# Side-chain swaps in a nanobody against a DUF4259 protein

The target was a DUF4259 domain-containing protein from Bacillales.

Target sequence: MGSWGKASLESDEGLDVLEALIKYVVDRESVKLKDLITHYRELGLLSEDPEEEDYLYDNTAIALAEIVCAYIENGKTKYEELSGLKEIVWETEELLELKQLVQQVLDNKGGERELYELREDDSDWMKHMENVIRILSKRI

Starting nanobody, numbered sequentially rather than by an antibody scheme: QLQLVESGGGLVQAGGSMRLSCAASGTTGRLYWGWHRQAPGKQRELVAKIGLDYIEYDDSVKGRFTISRDNTKNTVYLQMNSLKVEDTAVYYCAARDSKSGLEEYWGQGTQVTVSS

The predicted pose of the binder on its target:
Amino acid sequence: MGSWGKASLESDEGLDVLEALIKYVVDRESVKLKDLITHYRELGLLSEDPEEEDYLYDNTAIALAEIVCAYIENGKTKYEELSGLKEIVWETEELLELKQLVQQVLDNKGGERELYELREDDSDWMKHMENVIRILSKRI
Amino acid sequence: QLQLVESGGGLVQAGGSMRLSCAASGTTGRLYWGWHRQAPGKQRELVAKIGLDYIEYDDSVKGRFTISRDNTKNTVYLQMNSLKVEDTAVYYCAARDSKSGLEEYWGQGTQVTVSS
Repeated sequence: MGSWGKASLESDEGLDVLEALIKYVVDRESVKLKDLITHYRELGLLSEDPEEEDYLYDNTAIALAEIVCAYIENGKTKYEELSGLKEIVWETEELLELKQLVQQVLDNKGGERELYELREDDSDWMKHMENVIRILSKRI
Repeated sequence: QLQLVESGGGLVQAGGSMRLSCAASGTTGRLYWGWHRQAPGKQRELVAKIGLDYIEYDDSVKGRFTISRDNTKNTVYLQMNSLKVEDTAVYYCAARDSKSGLEEYWGQGTQVTVSS
């Protein structure tokens, strides 16, 4: 159990995010980012309090951002189970919300984010996080 | 912290079935669970794991073993069907609180012996 790469999708938490998405989009070619965020909150994978310092919630936000980045850059993810999902539809406000959730981890906002504390000395992770933020910013 | 207690092991004939249980005590959020096993003279290996929504199995048990959980009892299960002699091992449950990346907890193990 744990993490096997720099991406949050390369973790047990990331597998939960991915599985939840796969189940949610069965027979759908398009979903709204707003609805995905709501769905993850209903599942207890994201907090109703966006600033809550929590290892699960921080990984969920990053994993969702990684998925959105794949759609921004490539129109798809590498995951065959998602091949039927052709687009994720967003408003700028939702991308900004997601960017802020990712940025707060990179900034260790609140000072006690375990994911930041585990990864802060990993320069590849830091570059990955900056890249996620950069890609999201392309559509804000 | 978390304490994990396995139960349900014992002796079974090849082709038989057995169900293992592992109960967690202590303050818990939602748990990531795993079943591991260690045969004599071998390294401990993952058998199955269950997250909040996902399930994964080692290829050697796929189709024969089923991992499940009951959140109201803070318990994970391993249903083992079509048991083979090579399934003989000490089976360990493991858990990690979803709120932490650092601390993984282990049970003391329960022996499963499959006789031909």

All structures and binding effects described here were computed, and only experiments could confirm them.

## Around the target's D12, E13 and D16

The first round swapped K49→A in the binder's CDR2, and computed binding fell sharply. The lysine had formed a salt bridge with target D12, whereas the alanine variant could not be placed reliably on the target. That charge pair probably helped anchor the nanobody.

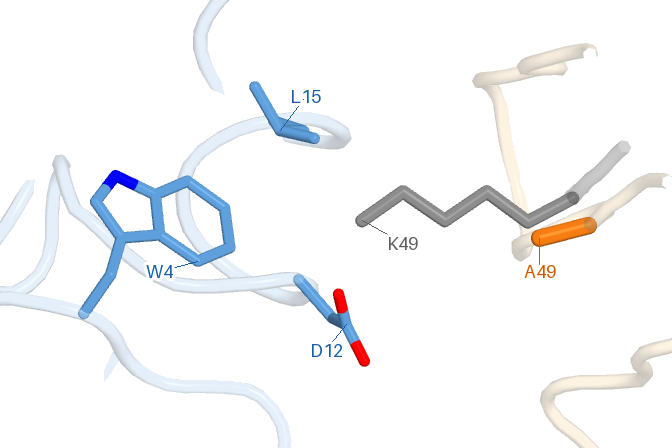
Binder K49→A beside target W4, D12 and L15, with the old side chain in gray, the new one in orange and target residues in blue. Each close-up shows one of several predicted models, with close polar atoms joined by dashes; the discussion ignores those that don't recur across predictions.

Y32→I, in CDR1, scored below the parent, which was still the starting design. The tyrosine had lain against target D12, E13 and D16 and hydrogen-bonded to D16. Isoleucine, shorter and without a hydroxyl, kept only the D12 contact. A new salt bridge between binder K99 and target D54 apparently did not cover the loss.

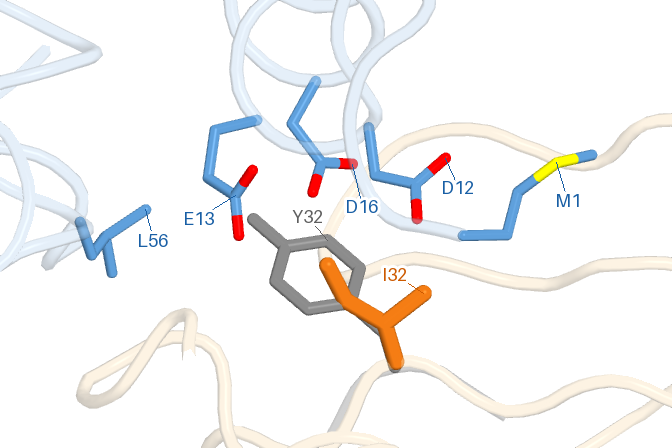
Binder Y32→I with target D12, E13 and D16.

In CDR3, R96→L was strongly disfavored by the calculation. Arginine had paired with both D12 and E13 of the target, and with leucine no dependable binding geometry emerged. A hydrocarbon side chain offers nothing to balance neighboring carboxylates, which likely explained the drop.

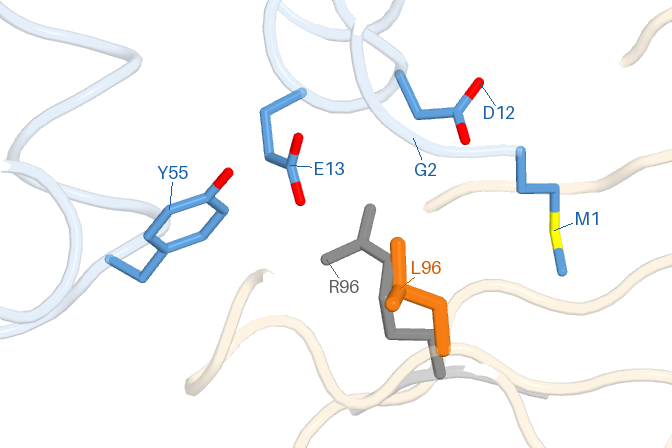
Binder R96→L near target M1, D12 and E13.

With Y32→A, predicted affinity was far lower than the parent's. The swap removed the ring and hydroxyl that had engaged the target's acidic helix, and the complex could no longer be modelled with confidence. Read alongside isoleucine, this suggested that bulk at position 32 helped somewhat and that tyrosine's reach and polarity helped more.

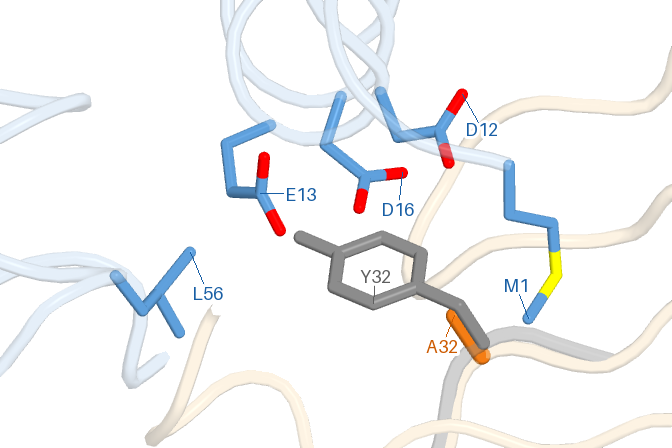
Binder Y32→A facing target D12, E13 and D16.

## Beside the target's N-terminus

The CDR1 swap G34→D left computed binding about level and was not kept. Glycine had only grazed target M1. Aspartate rested against it, as did binder R96, while the backbone hydrogen bond between binder S98 and target L56 disappeared. The gains and the loss may have cancelled.

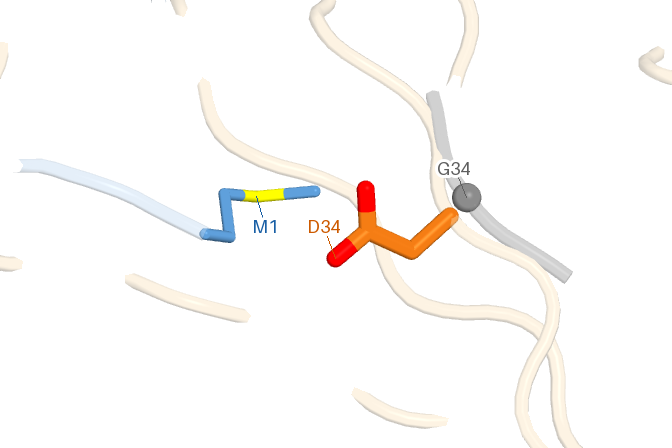
Binder G34→D next to target M1.

The calculation disfavored K49→M. Methionine leaned on target M1 in place of the salt bridge to D12, and binder K99 gained a backbone hydrogen bond with target Y55. The penalty was milder than alanine's, so a long side chain seemed to recover something without replacing the positive charge.

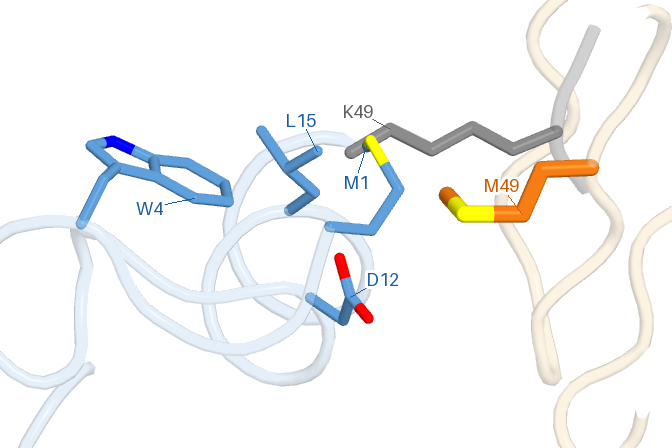
Binder K49→M among target M1, W4, D12 and L15.

## CDR3 and CDR2 against the target's helices

S98→T, in CDR3, scored far above the parent and was carried forward. Serine had touched target L56 and shared a backbone hydrogen bond with it. Threonine kept the packing without that bond, and binder L52 lost its own contact with L56. The added methyl may have suited the leucine surface or steadied the loop, but the contacts alone did not explain so large a gain.

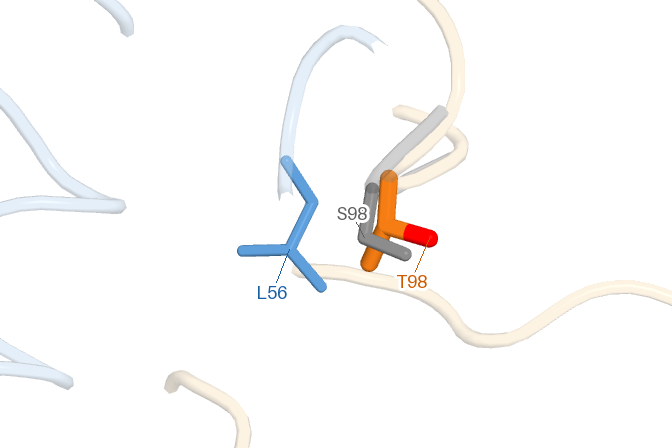
Binder S98→T against target L56.

On the new T98 parent, G101→F sent computed binding down. The backbone hydrogen bond to target E114 survived, and the ring added contacts with target G2, Y55 and L118. Those contacts did not account for the decline, though fitting a bulky ring here may have strained CDR3.

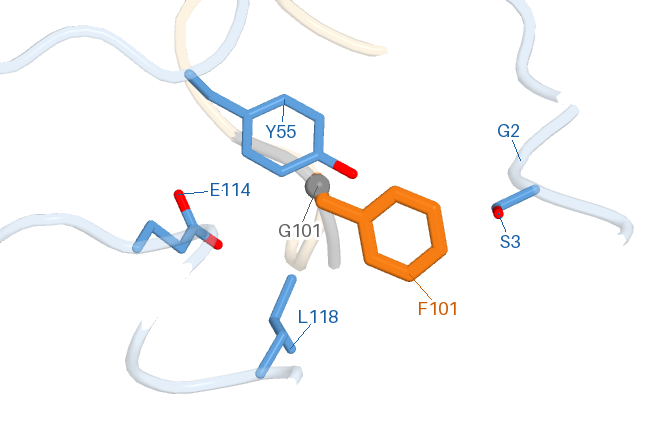
Binder G101→F with target G2, Y55, E114 and L118.

Predicted affinity was much lower after G51→I in CDR2. Glycine had just brushed target D16, and the isoleucine variant gave no trustworthy placement. There was probably too little room for a branched side chain, which could have displaced the adjoining binder backbone, where residues 52 to 54 hydrogen-bonded to D16.

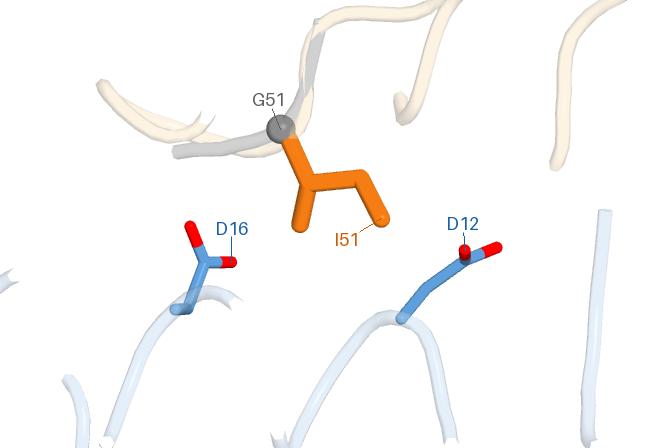
Binder G51→I laid onto the parent's pose, with target D12 and D16.

G101→A scored about even with the parent, so glycine stayed. Alanine preserved the backbone bond to target E114 and added a contact with target Y55. The position seemed to accommodate a methyl more easily than a ring, with no benefit from either.

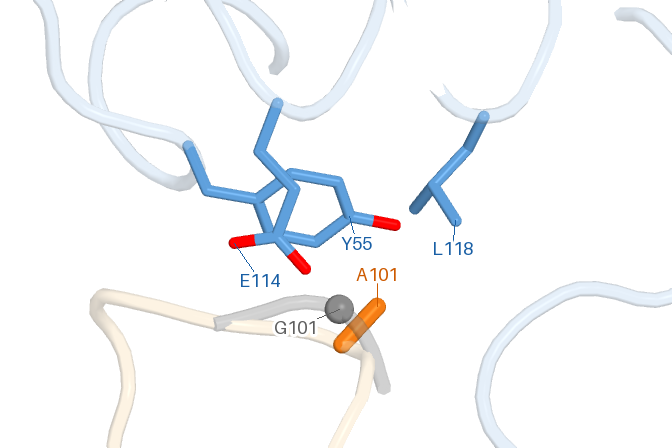
Binder G101→A near target Y55, E114 and L118.

Computed binding went down steeply with R96→N. Asparagine touched target M1 but made neither of arginine's salt bridges to D12 and E13. Added packing elsewhere, of binder K49 on target D12 and binder L102 on target E114, did not rescue it. Since polar and nonpolar replacements had both fared badly, arginine's charge and length were the likely requirements.

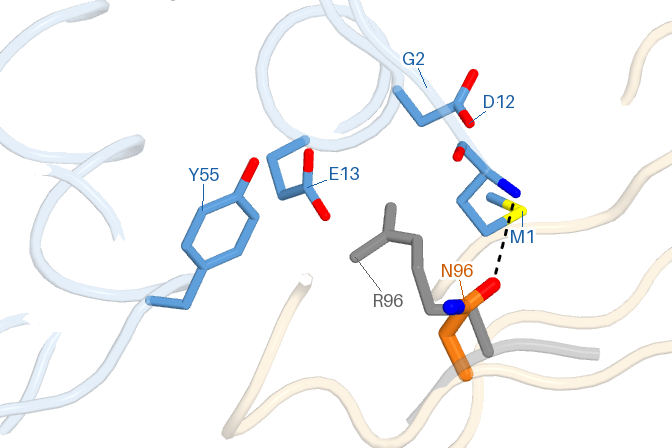
Binder R96→N beside target M1, D12 and E13.

The S100→K round made no appreciable difference to predicted affinity, and the parent stood. Serine's hydrogen bond to target E114 gave way to simple packing, with no salt bridge. Binder T98 and K99 gained backbone bonds to target L56 and Y55, respectively, while binder Y32 lost its contact with target D12. Putting a positive charge near an acid was evidently not enough by itself.

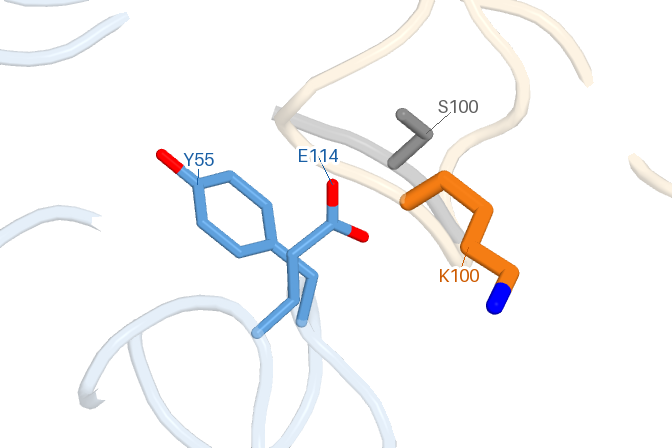
Binder S100→K with target Y55 and E114.

## The target's G44 loop and the helix around E19

R30→N, in CDR1, scored far below the parent. Arginine had hydrogen-bonded to the backbone of target G44, whereas asparagine held no consistent contact with the target. Asparagine can also donate hydrogen bonds, so the trouble was probably its shorter reach.

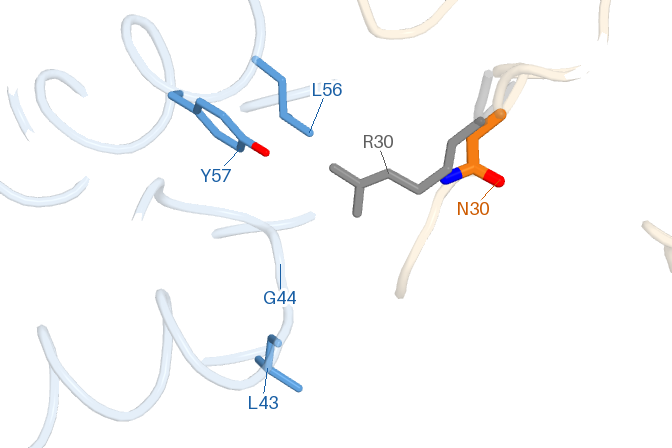
Binder R30→N near target L43, G44, L56 and Y57.

The CDR2 swap Y54→F was favored by the calculation and joined T98 in the parent. Phenylalanine gave up the hydrogen bond to target D12 but still lay across D12, L15, D16 and E19 and kept its backbone bond to D16. Binder E56 also came against target L15. The hydroxyl may have cost more to strip of water than its bond returned.

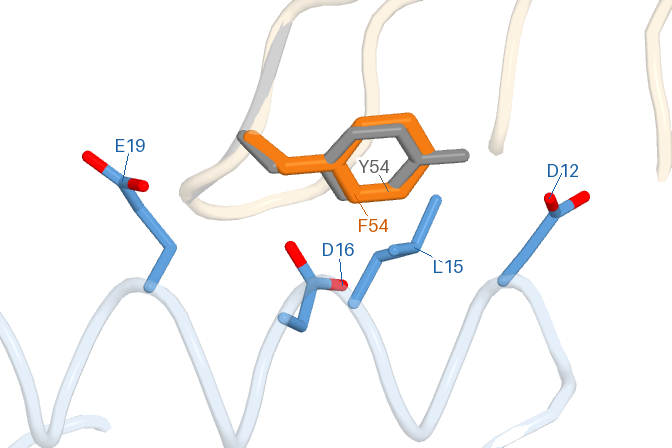
Binder Y54→F against target D12, L15, D16 and E19.

Computed binding went up with D53→V, made on the parent carrying F54 and T98, and the swap was kept. The binder's aspartate had touched target D16 and E19, with its negative charge close to that of D16. Valine retained both contacts and the backbone bond to D16, and also reached target A20. Relief of charge repulsion plausibly outweighed the loss of a backbone bond to target K23, of binder L52's packing on D16, and of binder E56's contact with target L15.

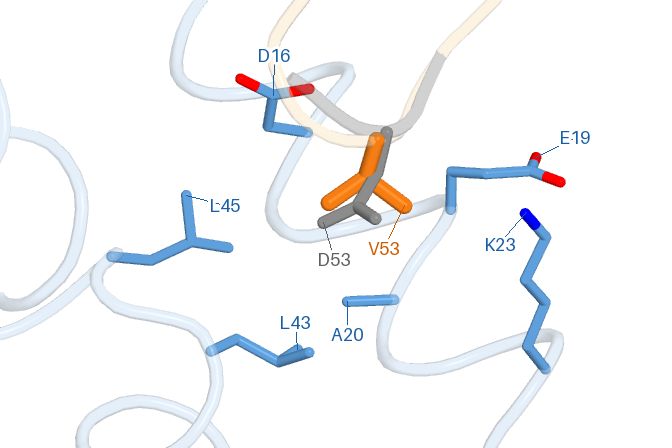
Binder D53→V with target D16, E19, A20 and K23.

## What this target wants from a binder

The best design of the series combined D53→V, Y54→F and S98→T. Its predicted affinity was far higher than the starting nanobody's, and its interface was modelled with confidence.

Final sequence: QLQLVESGGGLVQAGGSMRLSCAASGTTGRLYWGWHRQAPGKQRELVAKIGLVFIEYDDSVKGRFTISRDNTKNTVYLQMNSLKVEDTAVYYCAARDTKSGLEEYWGQGTQVTVSS

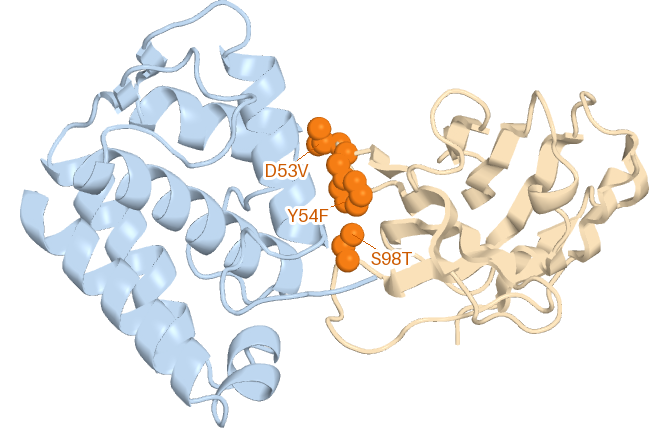
The whole final complex, with the target in pale blue, the binder in pale orange and side chains that differ from the start as orange spheres.

The predictions favored a binder organized around the target's acidic helix. That meant long, positive side chains at binder K49 and R96 to pair with the target's D12 and E13 patch, and tyrosine at binder position 32 to cover those acids and bond to target D16. A long hydrogen-bond donor, binder R30, was preferred for reaching the target's G44 backbone.

In CDR2, the calculation favored glycine at 51, followed by a backbone bonded to target D16 and carrying nonpolar side chains, valine at 53 and phenylalanine at 54. In CDR3, it preferred threonine at 98 against target L56 and a small residue at 101, and it was indifferent between serine and lysine at 100.

The predictions argued against neutralizing binder positions 49 or 96, shortening 30 or 32, adding bulk at 51 or 101, and leaving an acid at 53 beside target D16.